The target is a DUF2750 domain-containing protein from Exiguobacterium.

Target sequence: MFGLSAETDNGWAYAPSIIETTDVLLFFSTPEGALACKAEEWEDYHLIELPLDLFVAGWLPNMADDGLLCGLDWSSDLKGMEYDPETVLETIEEAN

Starting nanobody, numbered sequentially along its chain: EVKLVESGGGLVQPGGSLRLSCAASGSISYLKYMGWYRQTPGKQRDLVADISSGDITNYGDSVKGRFTISRDNTKNTVYLQMNSLKPEDTAVYYCYGSLWWGREYWGQGTQVTVSS

Modelled complex:
């Protein structure tokens, strides 16, 4: 999994949810997909490869605890489906 | 959620050393930063040191060269080695951890007192 992170601060590329009062954290299957979203407020963000085992074991559970949503492989105009972290976990487990 | 527990504080003479430990209730591998802040009464918390998931360290100016931060992912613990302690280092030391999206966790604090 790939995404964009602030170099020195805590920050991950996100968009406000259109369906809930929360944020959608953005993740990509390819580095090119993540970099295509690198603009304006994220111009200085860096590409990060997130190991799938850390994503499943740490990120998804903690995102669920924080009430955050997942955006997977969104287009460069920052549009896409919003998923619960639990749904993403189930999808990854079924694919593997 | 991550729970952080500090240990190793106490009373020490000027020029002495202490080692603080911060044990996390879960894996620290997915935290972006772990580290230490300190606070004296009536003042804001000041950064002492932090360490990133990529082992990049950052130190407050007043402790550079005297303090060393390290971590052990197998024990889910971060350490602060404090050498050449001065009376100015007297404070409550708080363990701190943060997720990549900015969620922060804080320990209860441990008192460090440097006096004759």

All structures and changes in binding described here are computed; none is measured.

## Candidate 1

What follows from mutating the binder's Y to D at position 30 (CDR1) and L to K at position 99 (CDR3)? The old side chains rest against target G58 and N62, respectively.

The candidate comes out behind the starting design in the prediction, with no reliable pose. Charges may suit these packing sites poorly. The starting design remains the incumbent, the best so far and the basis for further mutations.

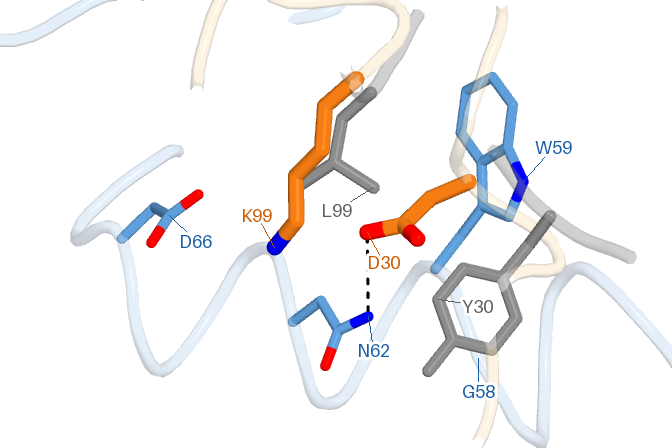
Binder positions 30 (Y to D) and 99 (L to K) near target G58, W59, N62 and D66, with old side chains gray, new ones orange and target residues blue. Each close-up shows one of several predicted models, with close polar atoms joined by dashes; the text follows the consensus of the predictions, so the two can differ.

## Candidate 2

How about Y to V at position 30 and Y to F at position 33? Y30 touches target G58, and Y33 hydrogen-bonds to the target's T8 backbone.

Predicted affinity is higher, making this the incumbent. V30 contacts target G58 and W59, F33 lies against D9 and N10, and binder S29 now meets L54. Closer nonpolar packing probably outweighs the lost hydrogen bond.

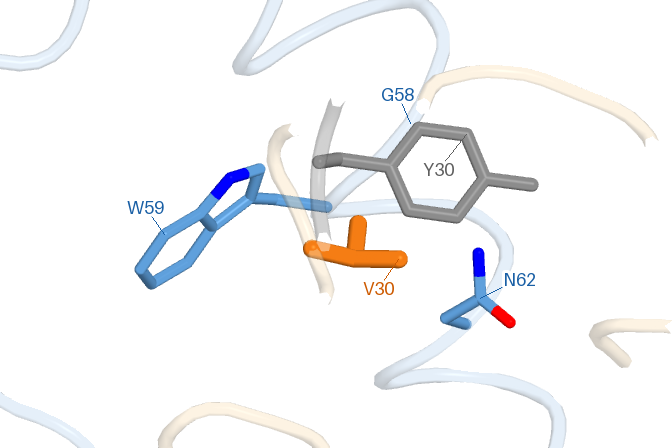
Y to V at position 30, near target G58, W59 and N62.

## Candidate 3

What about K to H at position 32 and W to N at position 100? K32 hydrogen-bonds to target S5 and the A6 and D9 backbones. W100 packs against target S5, W12, I48 and W59.

The pair is predicted to be very harmful, and placement becomes uncertain. Histidine lacks lysine's reach, and asparagine probably cannot fill the largely hydrophobic site.

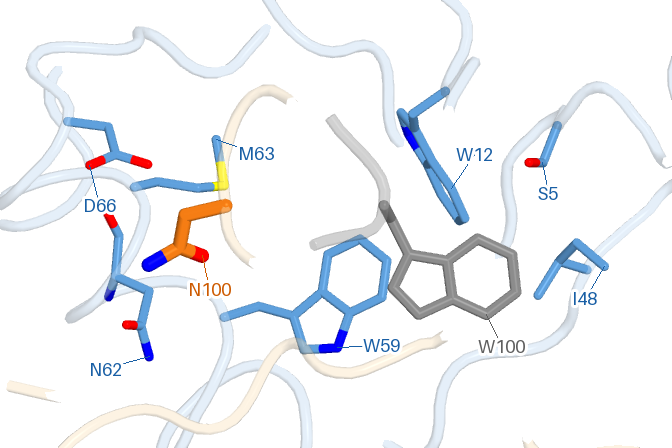
W to N at position 100, overlaid on the incumbent's pose near target W12, I48 and W59.

## Candidate 4

How do S to P at position 29 and R to N at position 103 fare? S29 touches target L54, while R103 forms a salt bridge with target D66.

By the model, binding is far less likely, and no dependable pose emerges. Asparagine cannot make the salt bridge, and proline may distort CDR1.

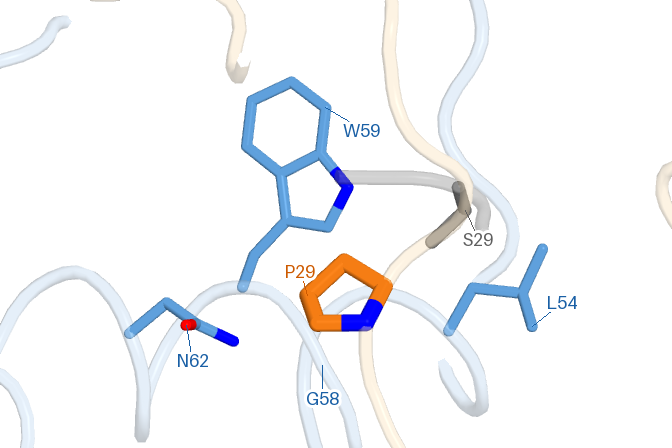
S to P at position 29, overlaid on the incumbent's pose near target L54, G58 and W59.

## Candidate 5

What happens with S to T at position 27 and F to L at position 33? S27 grazes target L54; F33 covers target D9 and N10.

Predicted affinity is about level, so the incumbent stays. T27 packs against target G58 and hydrogen-bonds to N62, while L33 has no lasting contact. Gain and loss may cancel.

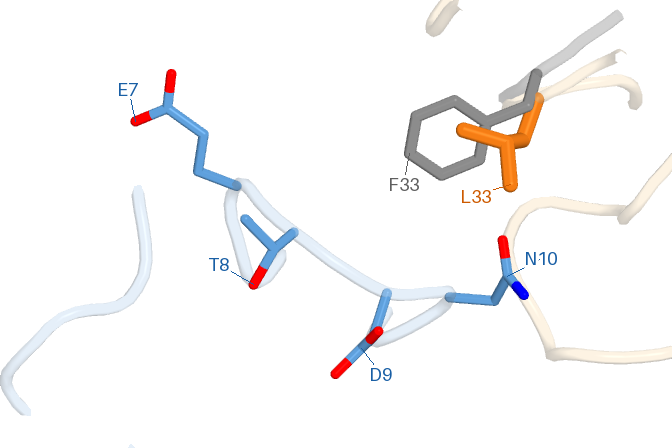
F to L at position 33, near target T8, D9 and N10.

## Candidate 6

What of S to V at position 27 and W to Q at position 101? S27 only brushes target L54. W101 nestles among target L25, W59, N62, M63 and L68 and hydrogen-bonds to D66.

This candidate underperforms badly in silico, without a trustworthy pose. Losing tryptophan is the likelier cause: glutamine can hydrogen-bond but offers little hydrophobic surface.

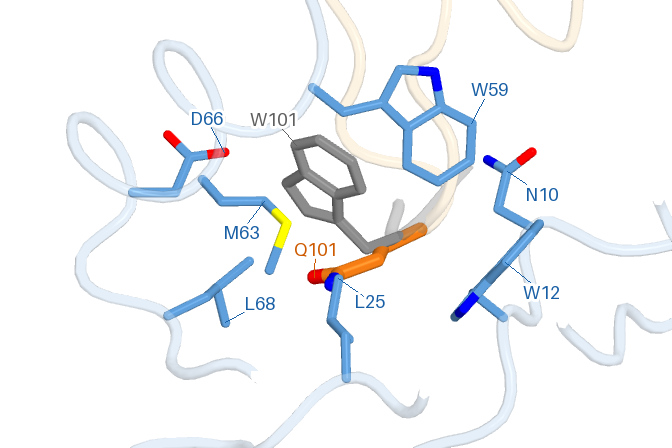
W to Q at position 101, overlaid on the incumbent's pose near target L25, W59 and M63.

## Candidate 7

Where do S to D at position 29 and L to S at position 99 lead? S29 rests on target L54, and L99 now just skims target N10 and D66.

Together they are predicted to be harmless, but the incumbent stays. D29 hydrogen-bonds to target W59, and S99's backbone to N10. Binder E1 and W100 lose backbone bonds to target D65 and G11, perhaps offsetting the gains.

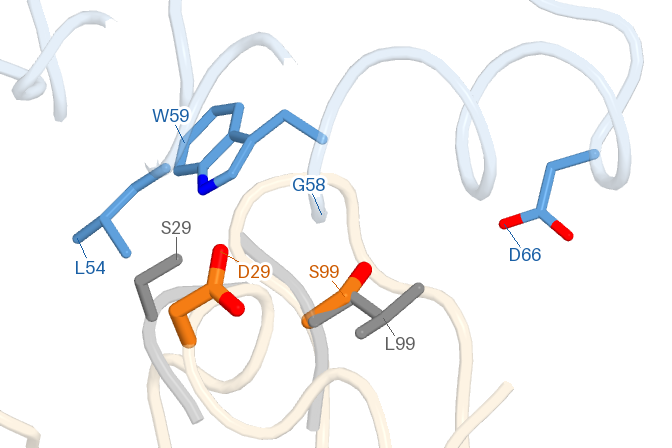
Positions 29 (S to D) and 99 (L to S), near target L54, W59 and D66.

## Candidate 8

What comes of S to A at position 98 and R to E at position 103? S98 hydrogen-bonds to target N10, and R103 pairs with target D66.

The candidate falls far behind in the prediction and cannot be placed with confidence. Alanine lacks the hydroxyl, and glutamate probably repels D66.

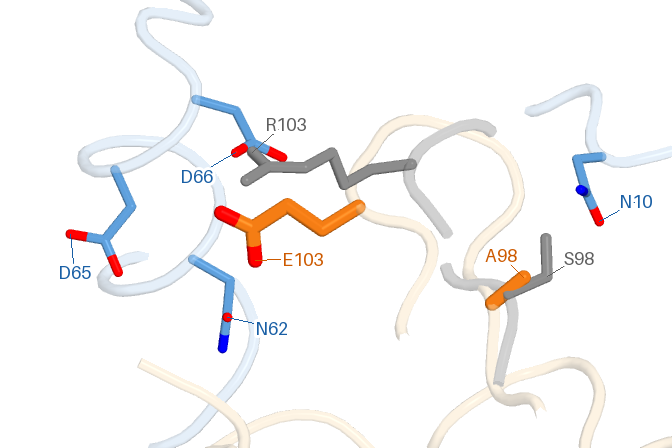
Positions 98 (S to A) and 103 (R to E), overlaid on the incumbent's pose near target N10 and D66.

## Candidate 9

How about M to V at position 34 and W to F at position 100? M34 has no persistent target contact. W100 packs against target S5, W12, I48 and W59, and its backbone bonds to G11.

Predicted affinity is much higher, and this becomes the incumbent. F100 keeps the W12, W59 and G11 contacts, and binder L99 settles against target N62. The smaller ring may seat CDR3 better, or V34, still away from the target, may support CDR1. The contacts alone do not explain so large a gain.

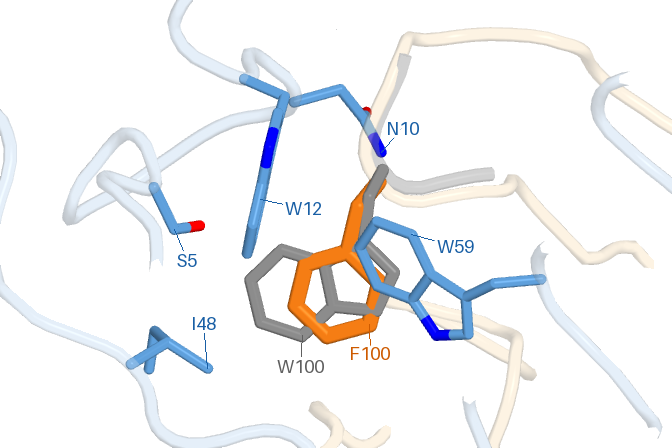
W to F at position 100, near target W12, I48 and W59.

## Candidate 10

What do S to R at position 27 and S to L at position 29 bring? S27 grazes target L54, and S29 leans on it.

The candidate outperforms the incumbent in silico and replaces it. R27 forms a salt bridge with target D53 and packs against L54 and A57, while L29 rests on L54. Both plausibly suit a helix with an acid beside nonpolar residues.

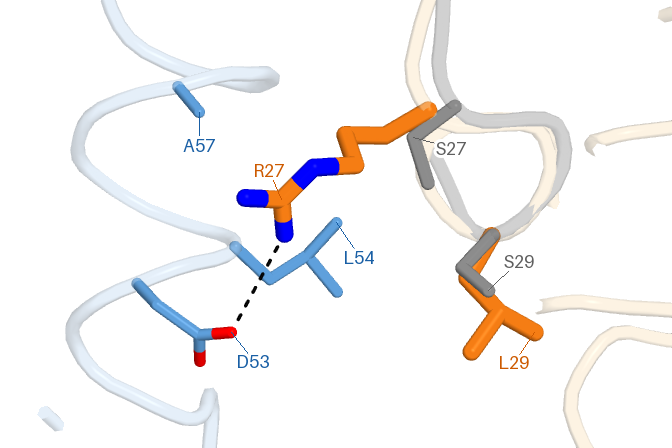
Positions 27 (S to R) and 29 (S to L), near target D53, L54 and A57.

## Candidate 11

What about K to T at position 32 and R to H at position 103? K32 hydrogen-bonds to target S5, A6 and D9; R103 pairs with target D66.

Binding is much less likely, by the model. T32 merely packs against target E7 and T8, and H103 hydrogen-bonds to D66 without a salt bridge. Length and positive charge may matter at either site.

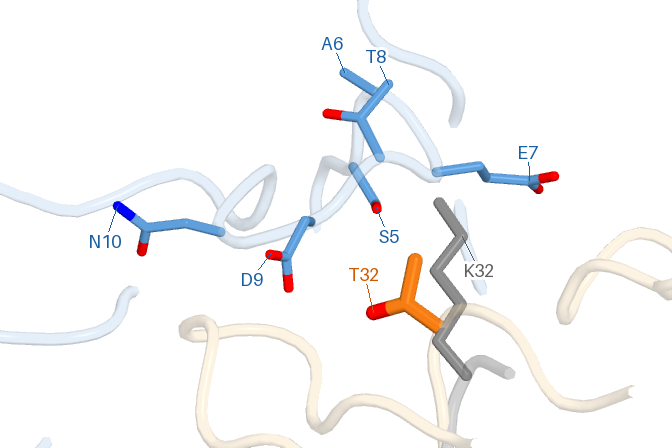
K to T at position 32, near target S5 through N10.

## Candidate 12

How do R to Y at position 27 and Y to W at position 105 fare? R27 contacts target D53, L54 and A57, while Y105 skims target N62 and D66.

Predicted affinity is lower. Y27 still packs against L54 and A57, and W105 finds no stable contact. The missing D53 salt bridge is a likely cause.

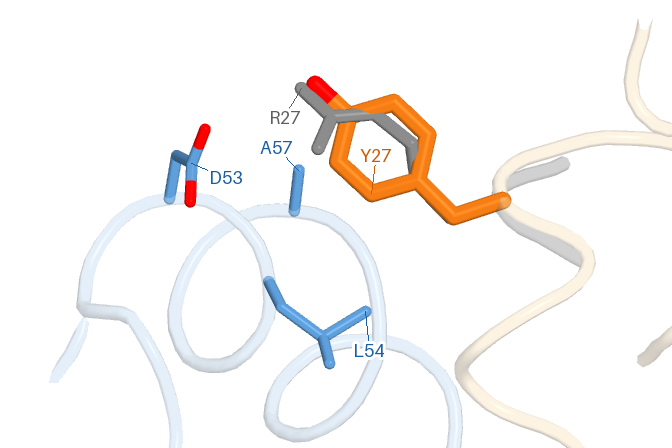
R to Y at position 27, near target D53, L54 and A57.

## Candidate 13

What happens with K to L at position 32 and S to V at position 98? K32 hydrogen-bonds to target S5, A6 and D9, and S98 to N10.

The prediction puts this candidate far behind. L32 only brushes target T8, and V98 hardly reaches D9. Neither side chain can hydrogen-bond, which this polar target loop seems to reward.

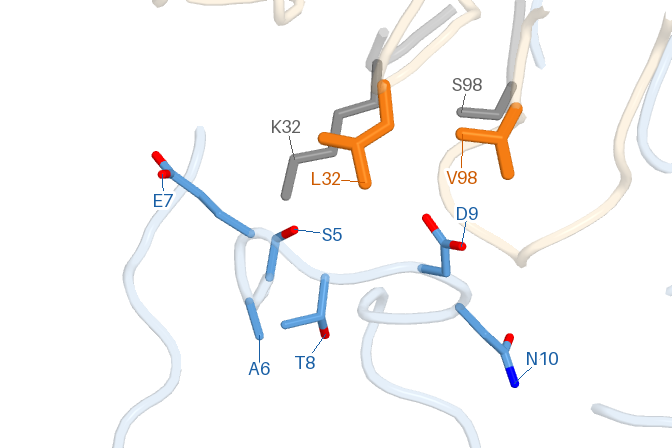
Positions 32 (K to L) and 98 (S to V), near target S5 through N10.

## Candidate 14

What of F to E at position 33 and R to V at position 103? F33 lies against target D9 and N10; R103 pairs with target D66.

These mutations are predicted to be very harmful, leaving the pose unresolved. Glutamate may repel D9, and valine cannot form the salt bridge.

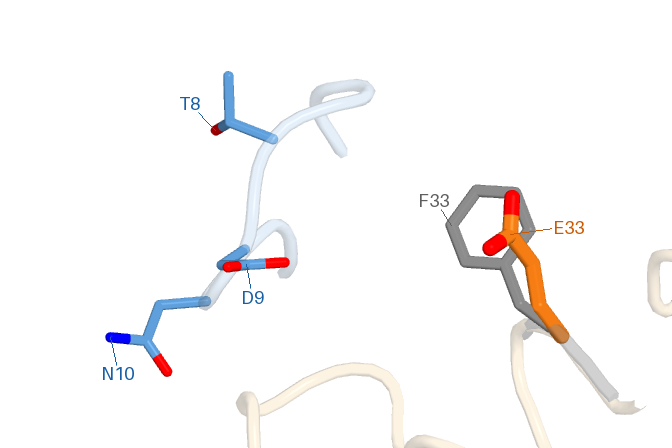
F to E at position 33, near target T8, D9 and N10.

## Candidate 15

Where do F to W at position 100 and G to S at position 102 lead? F100 contacts target G11, W12 and W59, and G102 grazes target N10.

The candidate underperforms in silico. W100 regains target S5 and I48, and its backbone bond moves from G11 to W12; S102 still only grazes N10. As in candidate 9, phenylalanine seems the better fit, though serine could also constrain the loop.

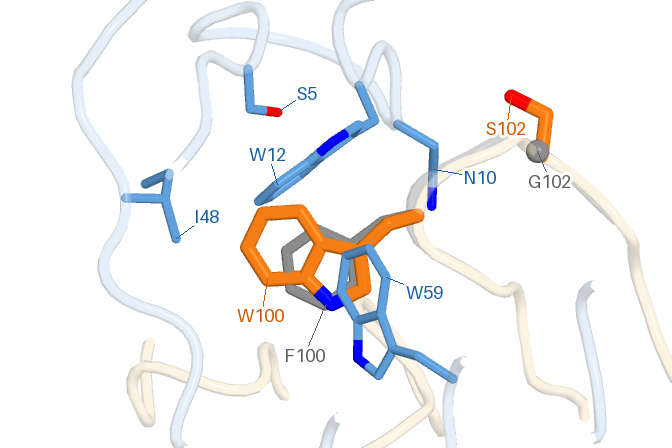
Positions 100 (F to W) and 102 (G to S), near target N10, W12, I48 and W59.

## Candidate 16

What comes of R to K at position 27 and L to F at position 99? R27 contacts target D53, L54 and A57. L99 packs against target N62, and its backbone bonds to N10.

Predicted affinity is much lower. K27 touches only L54, while F99 retains leucine's contacts. Charge alone apparently does not secure the D53 salt bridge, and the bulkier ring may add strain.

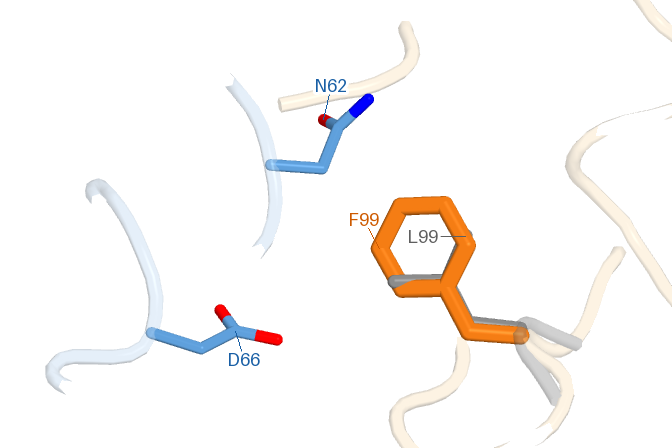
L to F at position 99, near target N62 and D66.

## Candidate 17

What about F to G at position 33 and Y to V at position 105? F33 covers target D9 and N10, and Y105 skims target N62 and D66.

By the model, this candidate is far less likely to bind. Neither new residue holds a contact, and binder K32, S98 and L99 lose hydrogen bonds to target S5 or N10. A side chain at position 33 may brace these neighbors.

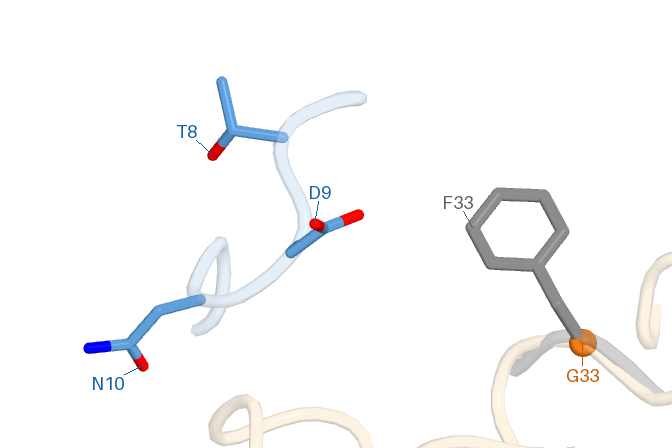
F to G at position 33, near target T8, D9 and N10.

## What this target wants

The best design is candidate 10, which also carries the mutations of candidates 2 and 9. It has a confidently modelled interface and comes out far ahead of the start in the prediction.

Final sequence: EVKLVESGGGLVQPGGSLRLSCAASGRILVLKFVGWYRQTPGKQRDLVADISSGDITNYGDSVKGRFTISRDNTKNTVYLQMNSLKPEDTAVYYCYGSLFWGREYWGQGTQVTVSS

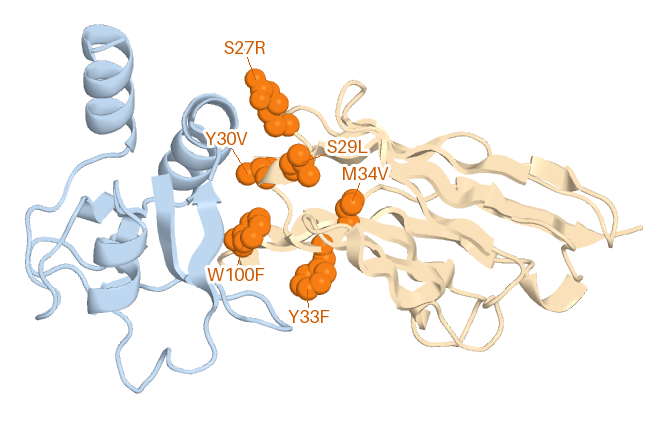
The final complex, with the target pale blue, the binder pale orange and side chains that differ from the start as orange spheres.

Mutations always came in pairs, so individual preferences are inferred. The predictions favor aromatic side chains at the tip of CDR3: binder F100 against target W12 and W59, and W101 among L25, W59, M63 and L68. They favor arginines at positions 27 and 103, paired with target D53 and D66.

Along the target's L54 to W59 helix, nonpolar binder L29 and V30 fit well. Across the target's S5 to N10 stretch, the predictions favor hydrogen bonds from binder K32 and S98, with F33 packed alongside. Binder L99 and V34 are worth retaining, though their roles are less clear.

The predictions argue against small polar residues at positions 100 and 101, acids facing target D9 or D66, and glycine at position 33. They also disfavor giving up the salt bridges or the hydrogen bonds to that polar loop.